# Redesigning a minibinder against CysQ

The target is the 3'(2'),5'-bisphosphate nucleotidase CysQ from Pseudomonadota.

Target sequence: MRHINAGLELAPLLEKIAYDAGKQILRVYAQANINAGSKADKSPVTAADLLAHESIVRGLNATFPGVPVVSEEDEASLAWRLPTGCYWLVDPLDGTKEFLNRNGDFTVNIALIENGQATFGMVYAPAHDTFYWGGAGLGAAMREKSVVTVLQGLRSEDEDGDPSGESADANESRSLNEGGAAHLSRLRVVASKSHLNEETQTFIQQLGDVELVQAGSSLKFCTIVRGQADLYPRLGPTCEWDTAAAHAVLEGAGGVVLDIHGQPLHYGKASVLNPWFVAAARAEDARSALRLNAANLTSPQPPAQKPDHD

Starting binder sequence: SEEEEIEKVLEKLRKKYKNKKLSSPEKPKLFSKAYAKLYKKGFKAPPLRKIKLIRKVLEKLGIWKKKNE

Predicted structure:
Amino acid sequence: MRHINAGLELAPLLEKIAYDAGKQILRVYAQANINAGSKADKSPVTAADLLAHESIVRGLNATFPGVPVVSEEDEASLAWRLPTGCYWLVDPLDGTKEFLNRNGDFTVNIALIENGQATFGMVYAPAHDTFYWGGAGLGAAMREKSVVTVLQGLRSEDEDGDPSGESADANESRSLNEGGAAHLSRLRVVASKSHLNEETQTFIQQLGDVELVQAGSSLKFCTIVRGQADLYPRLGPTCEWDTAAAHAVLEGAGGVVLDIHGQPLHYGKASVLNPWFVAAARAEDARSALRLNAANLTSPQPPAQKPDHD
Amino acid sequence: SEEEEIEKVLEKLRKKYKNKKLSSPEKPKLFSKAYAKLYKKGFKAPPLRKIKLIRKVLEKLGIWKKKNE
Repeated sequence: MRHINAGLELAPLLEKIAYDAGKQILRVYAQANINAGSKADKSPVTAADLLAHESIVRGLNATFPGVPVVSEEDEASLAWRLPTGCYWLVDPLDGTKEFLNRNGDFTVNIALIENGQATFGMVYAPAHDTFYWGGAGLGAAMREKSVVTVLQGLRSEDEDGDPSGESADANESRSLNEGGAAHLSRLRVVASKSHLNEETQTFIQQLGDVELVQAGSSLKFCTIVRGQADLYPRLGPTCEWDTAAAHAVLEGAGGVVLDIHGQPLHYGKASVLNPWFVAAARAEDARSALRLNAANLTSPQPPAQKPDHD
Repeated sequence: SEEEEIEKVLEKLRKKYKNKKLSSPEKPKLFSKAYAKLYKKGFKAPPLRKIKLIRKVLEKLGIWKKKNE
């Protein structure tokens, strides 16, 4: 018997669109590999970004005629970011540094925004051939090649619950986060060592002894979705399209993305810039991290600035 | 029917846009305005279903041309 939520009908449609965009990115990625390491040339990443953008817009317009498509690559489309209504919010290629460094941690990001909320998201990492999709109240899933894994139970009602052998099951399709982080005493925190700004570093220092986990692009959220990290603090600039798709996936898996006031991120704001945020597998972990940093966060936030390239 | 309910809600949009050409920048805003009106009236449906129904009704009301969007 199928237990498909009606909202999950979007997944196969967006998967096709993301896959087609990913093929365009990979064609450029493969050609740039011929000259790898000889020069730091950004022309291939710009070409990949534009081709992915064009592929996504064409696919969304064909599949969902009439729904606005807002894309980082289309300045005029920013006018369609309304606080109410319905539109697609697209970051065609997130992870420019990961593309140039050839580590594969770049992504296609497609989010449905409904009345300021990211209600469904698709994140595709074409170099890894891995899809993530989901939304609050809809669940979340991951596809690696032909294997689909349902992602659920990130929220744990009891951290000291009995460890069972069932979470070690080798089945191809199963919940990866059953039983939570499985008795880890140290918080696993996503951060980039090379891009850790002073504000984020201070935030992490207030958390005590933590384990640092690295990931690139929107895959920082996906490490939490997979149960490989607990918390992702970002006290630095991001744009709405950088976060919306992965935010929806994380909420589908039971996690949260909260600003420093404990409220979920909103979309369609006057500025495209996000406030500082904390993403977490468990809402209580996000709130505890904010409480531990309350003294550092009570000062007025400086005006948001456009983020550097991811 | 849901289509008839949506048509009632969107009737004011027909009057507002009756004799206006919808240039390319205004078409996407119209869709979002229609969606927002349904939200205010408490219309509940999965997103894909709402998207399809709104498009169908806007075409029926003559606000949006078929197969050209």

All structures and binding outcomes here are computed, and none has been measured experimentally.

## K29L and R55W

In the starting binder, K29 lies against the target's W80 and R55 against its P65. Grafting K29L and R55W onto it is predicted to improve its grip greatly, and this design becomes the parent.

L29 still meets W80, while W55 covers the target's F64 and P65 and hydrogen-bonds to the P65 backbone. A broad ring plausibly suits this nonpolar loop, though either substitution could contribute.

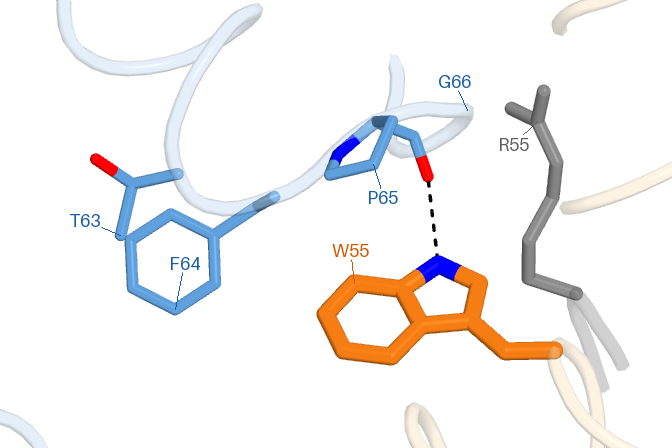
R55W beside target T63, F64, P65 and G66, with the old side chain gray, the new one orange and target residues blue. Throughout, dashed lines are the polar contacts of just the one model drawn; the text goes by what most predictions agree on, which may be fewer bonds.

## P28A and Y35G

The parent's P28 rests on target P68 and W80. Its Y35 contacts target G85 and C86 and also E114, with which it forms a hydrogen bond. Applied together, P28A and Y35G are predicted to be highly detrimental.

A28 keeps the same partners, but G35 only grazes C86 and E114. Losing the ring and its hydrogen bond is a likely cost, and glycine also tends to destabilize helices.

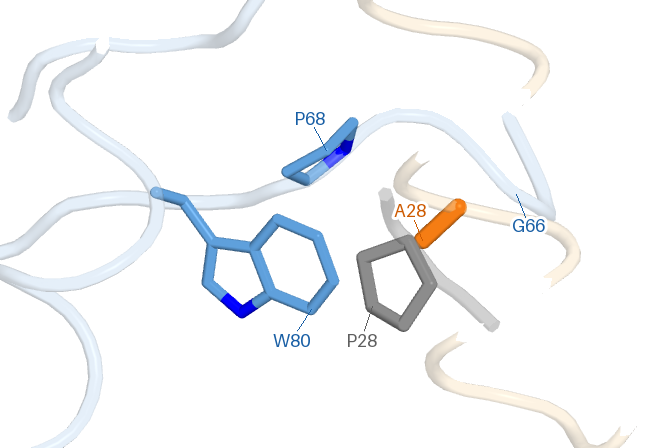
P28A with target G66, P68 and W80.

## L29M and P46L

Binder L29 touches target W80, and P46, in a binder loop, touches target A6. With L29M and P46L, the complex is expected to be less stable.

Both new residues keep those partners, although binder P25 loses its backbone hydrogen bond to W80. The contacts offer little explanation beyond that.

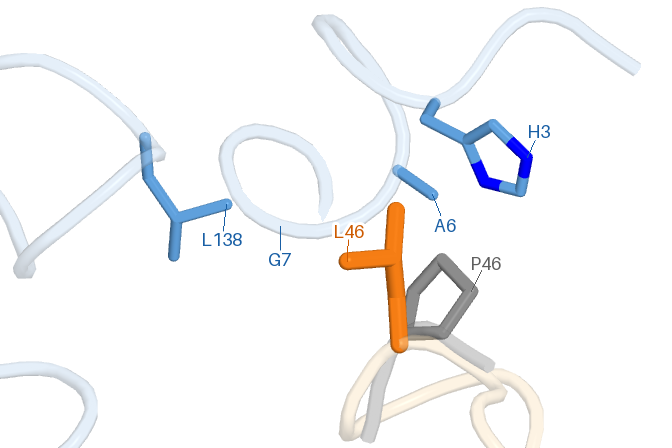
P46L with target H3, A6, G7 and L138.

## Y35R and P46L

This design pairs Y35R, at the tyrosine bonded to target E114, with P46L, beside target A6. The combination strongly disfavors predicted binding.

No reliable binding pose emerges. Arginine might seem a natural partner for glutamate, but it lacks tyrosine's broad ring. Since the previous design stayed docked with P46L, suspicion falls on Y35R, without proof.

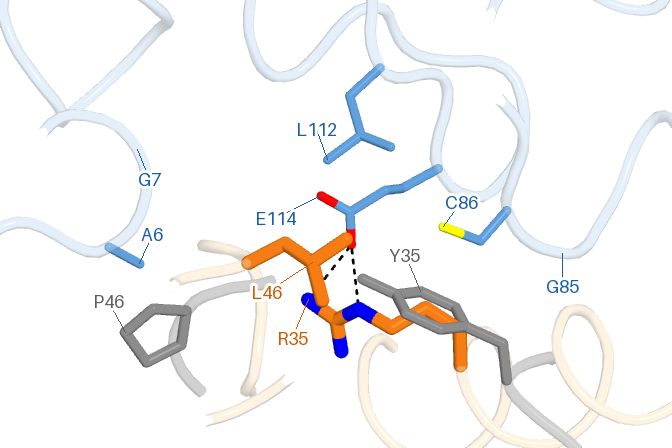
Y35R and P46L with target A6, G7, G85, C86, L112 and E114.

## L48R

L48, on the binder's third helix, sits against target E9, L10 and F64. Introducing L48R greatly loosens the predicted grip.

The binder has no dependable placement. Despite nearby E9, the site is largely nonpolar, and burying a charge there is probably costly.

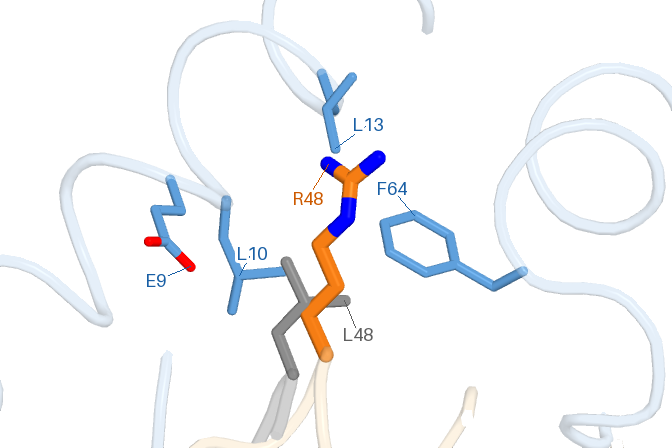
L48R with target E9, L10, L13 and F64.

## Y39L

Y39, on the binder's second helix, touches target N115. Y39L is predicted to be beneficial for binding, and it joins the parent.

L39 reaches target E114 as well as N115, and binder S32 gains contact with target P68, though a few contacts elsewhere disappear. The smaller, helix-friendly leucine may settle more easily against this edge of the site.

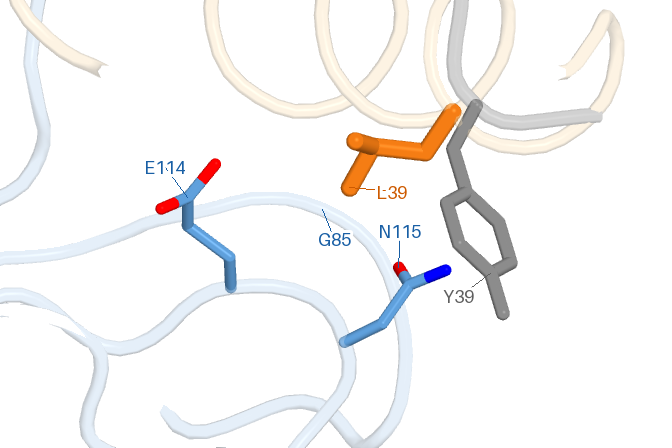
Y39L with target G85, E114 and N115.

## F31W

Binder F31 lies across target G66, V67 and C86. If the binder acquires F31W, the complex is expected to be far less stable.

The prediction finds no convincing pose. Tryptophan preserves aromatic character, so the likely problem is fitting a larger ring so close to the target's backbone.

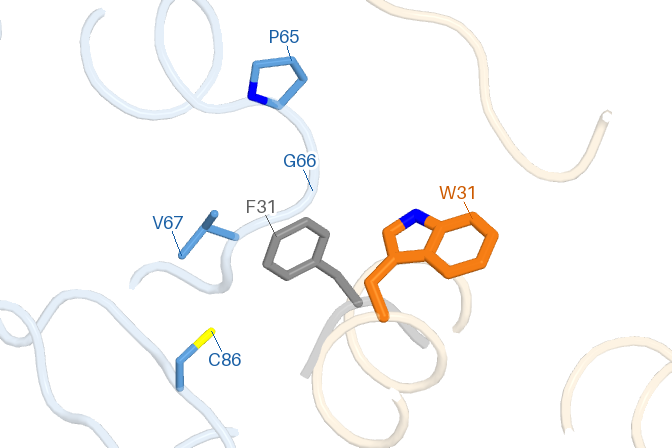
F31W, laid onto the parent's pose, with target P65, G66, V67 and C86.

## P25Y and F31Y

The backbone of binder P25 hydrogen-bonds to target W80, while F31 covers target G66, V67 and C86. P25Y with F31Y weighs heavily against predicted binding.

The docking is again uncertain. An added hydroxyl at position 31 could crowd the same space as tryptophan, but replacing P25 may also matter.

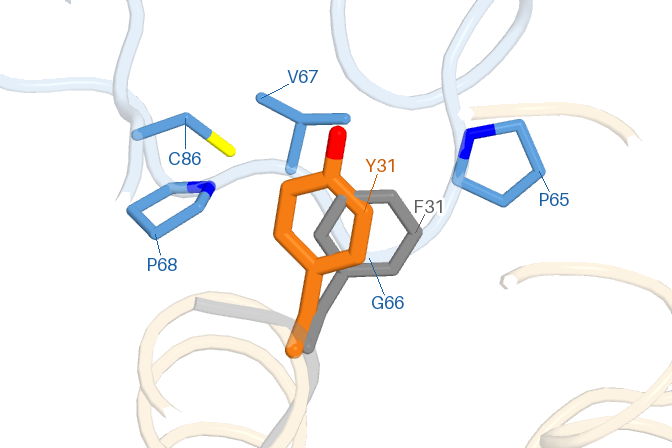
F31Y, laid onto the parent's pose, with target P65, G66, V67, P68 and C86.

## A36G and L48A

Binder A36 meets target T84, and L48 now touches target E9, L10, L13 and F64. Adding A36G and L48A to the parent weakens its modelled grip.

G36 only brushes target G85 and N115, and A48 retains just L10. Binder W55 also loses F64 and its hydrogen bond to P65. Both substitutions remove nonpolar surface, probably leaving the interface underfilled.

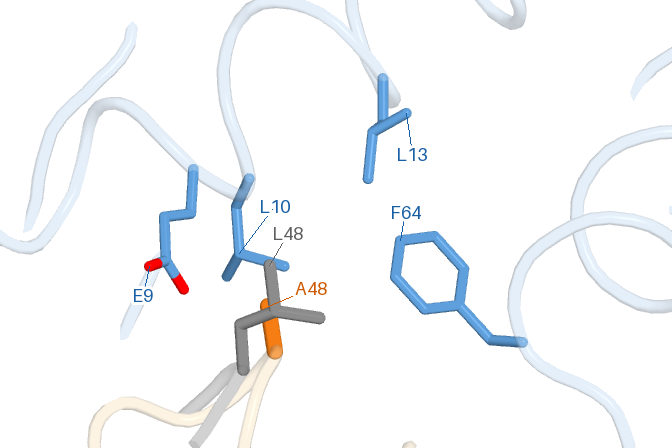
L48A with target E9, L10, L13 and F64.

## I51V and W64Q

The binder's I51 contacts target V67, and its W64 contacts target P65. I51V and W64Q together are predicted to be very harmful to binding.

The binder shifts position. V51 touches G66 and V67, Q64 finds no lasting partner, and binder P28 and L29 lose target P68 and W80, respectively. Reduced nonpolar bulk at either substituted position could let the binder slide.

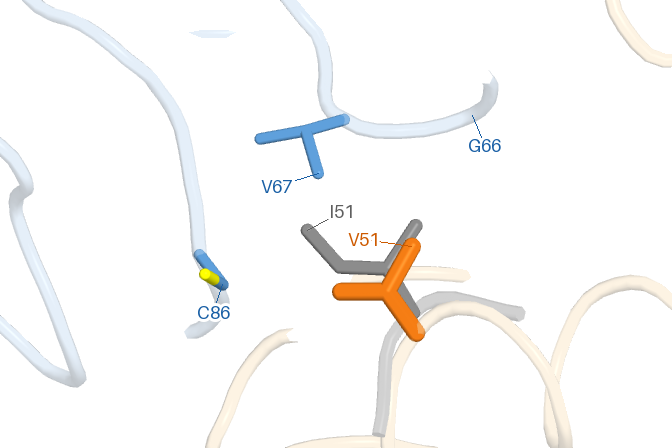
I51V, with the parent laid onto the new pose, beside target G66, V67 and C86.

## L39S and I51Y

Binder L39 rests on target E114 and N115, and I51 on target V67. With L39S and I51Y, the modelled complex becomes much less stable.

No trustworthy pose remains. Serine offers little packing surface, and tyrosine may push a hydroxyl into nonpolar surroundings, but the two effects cannot be separated.

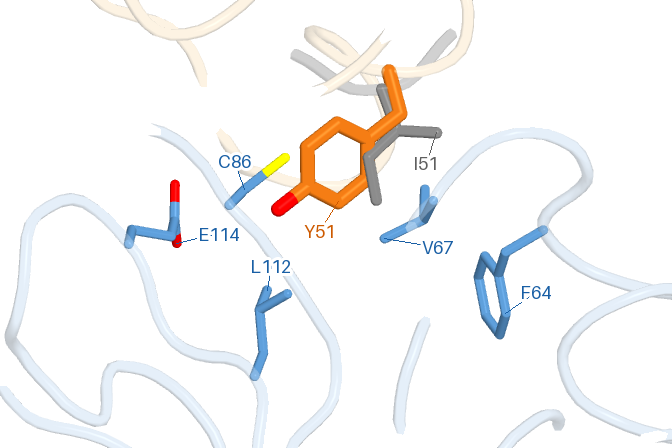
I51Y with target F64, V67, C86, L112 and E114.

## Y35F and L48V

Binder Y35 touches target C86 and hydrogen-bonds to E114, while L48 occupies the patch around target L10, L13 and F64. Y35F with L48V strongly disfavors binding in the prediction.

These conservative changes leave the binder without a credible pose. Phenylalanine cannot make the hydrogen bond, and valine is shorter and less suited to a helix. Either could be responsible.

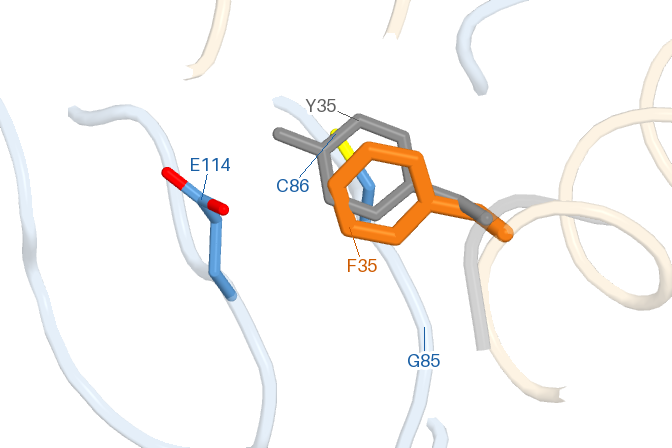
Y35F with target G85, C86 and E114.

## P28W and I51F

Binder P28 contacts target P68 and W80, and I51 contacts target V67. Grafting on P28W and I51F tightens the predicted grip, and both pass into the new parent.

W28 spreads over target G66, P68, V69 and W80, while F51 reaches target F64, V67, W88 and L112. The added nonpolar packing apparently outweighs the loss of the hydrogen bonds from binder P25 to W80 and from binder S32 to the C86 backbone. Neither ring can take sole credit.

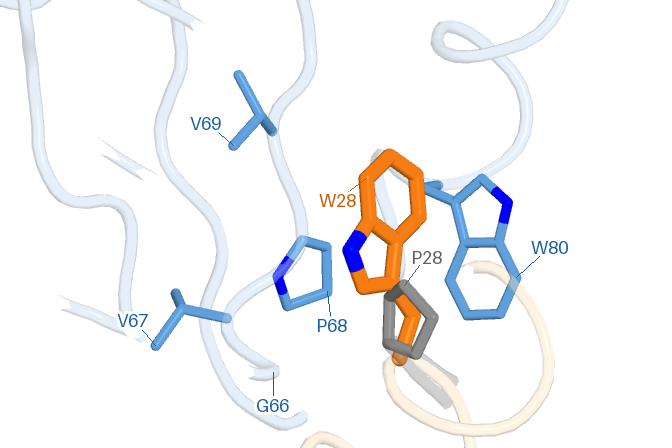
P28W with target G66, V67, P68, V69 and W80.

## L39M

In this parent, L39 touches target G85, E114 and N115. L39M is predicted to be roughly neutral for binding, so leucine stays.

M39 touches only N115. Its narrower contact has little apparent cost, suggesting that this position tolerates some variety among medium-sized nonpolar residues.

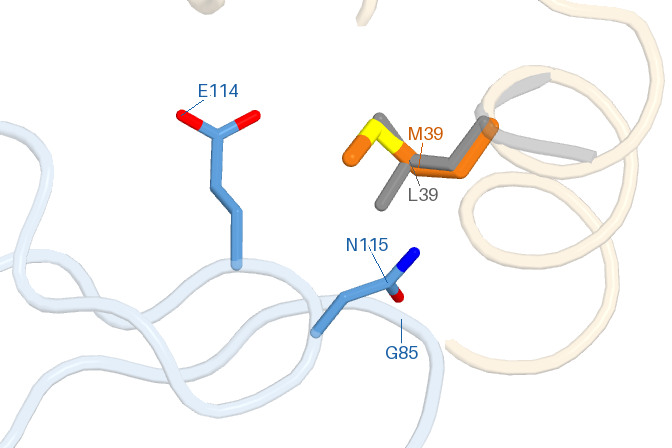
L39M with target G85, E114 and N115.

## Y35V and A36N

Binder Y35 lies along target G85 and C86 and bonds to E114, with neighboring A36 against target T84. Given Y35V and A36N, the complex is expected to be much less stable.

The binder cannot be placed with confidence. Valine supplies neither tyrosine's reach nor its hydroxyl, and asparagine may crowd the space that alanine fills.

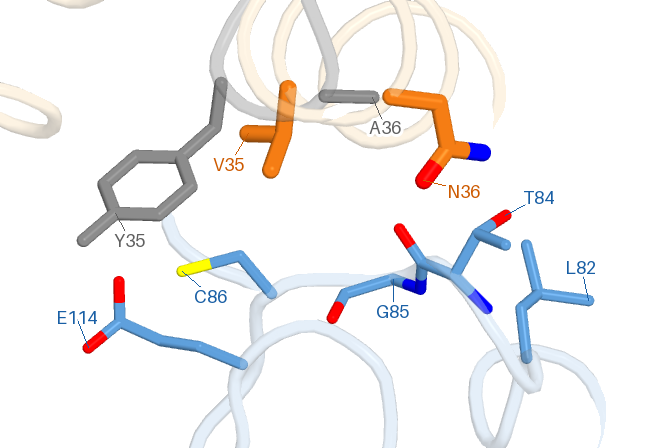
Y35V and A36N with target L82, T84, G85, C86 and E114.

## Y35S and F51L

Binder Y35 bonds to target E114, and F51 nestles among target F64, V67, W88 and L112. Y35S with F51L strongly disfavors modelled binding.

No well-defined pose results. Serine has a hydroxyl but is probably too short to reach E114, and leucine may fill the pocket less completely than phenylalanine.

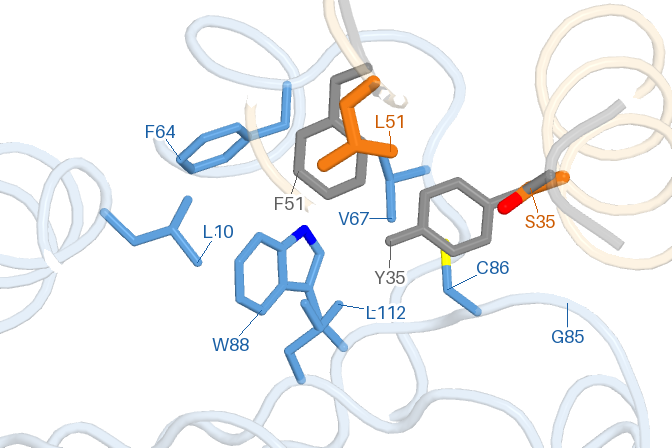
F51L and Y35S, laid onto the parent's pose, with target L10, F64, V67, G85, C86, W88 and L112.

## Y35L and F51N

Here Y35L replaces the tyrosine against target G85, C86 and E114, and F51N replaces the ring against target F64, V67, W88 and L112. Together they loosen the predicted grip severely.

The placement is unreliable. Leucine cannot hydrogen-bond to E114, and asparagine brings a polar amide into a hydrophobic pocket, so both plausibly hurt.

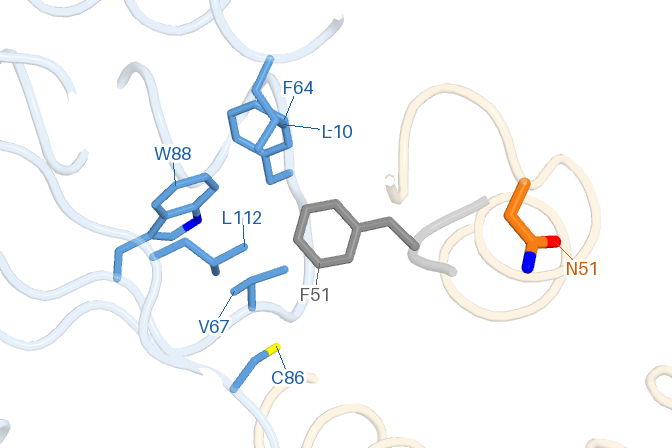
F51N, laid onto the parent's pose, with target L10, F64, V67, C86, W88 and L112.

## The best design

The best design carries P28W, K29L, Y39L, I51F and R55W. Its interface is confidently modelled, and it is predicted to bind far better than the starting binder.

Final binder sequence: SEEEEIEKVLEKLRKKYKNKKLSSPEKWLLFSKAYAKLLKKGFKAPPLRKFKLIWKVLEKLGIWKKKNE

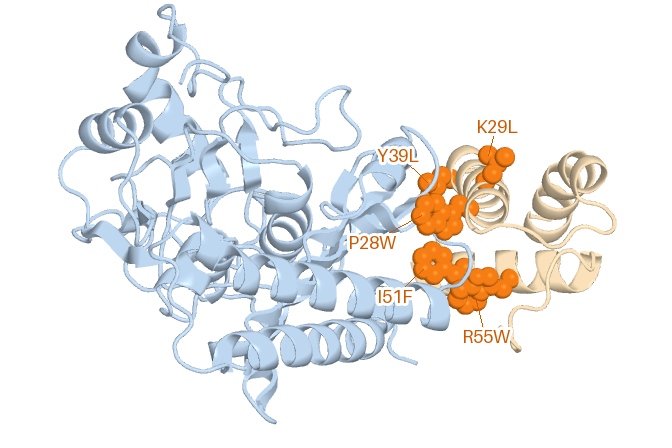
The final complex, with the target pale blue, the binder pale orange and side chains that differ from the start as orange spheres.

## What CysQ wants from a binder

The predictions favor broad nonpolar coverage of the target's F64–V69 stretch and its neighbors. Binder W28 spans P68, V69 and W80, F51 fills the pocket by W88 and L112, and W55 covers F64 and P65 while bonding to the backbone. Each arrived with a second substitution, so their individual contributions remain uncertain. The binder's original W64 adds cover at P65 and G66.

At binder position 31, the predictions favor phenylalanine against target G66, V67 and C86, and at 48, leucine against target L13 and F64. Position 39 takes leucine or methionine near target N115. The small A36 against target T84 and the P46–P47 pair near target A6 and L10 complete the packing.

The main polar partner is target E114, which hydrogen-bonds to binder Y35 and forms a salt bridge with binder K50 in the final model. Every design lacking Y35 fares far worse, although each also carries another change.

The clearest things to avoid are a larger ring at position 31 and arginine at 48. Paired substitutions also caution against replacing Y35, shrinking L48, and putting small or polar side chains at 51.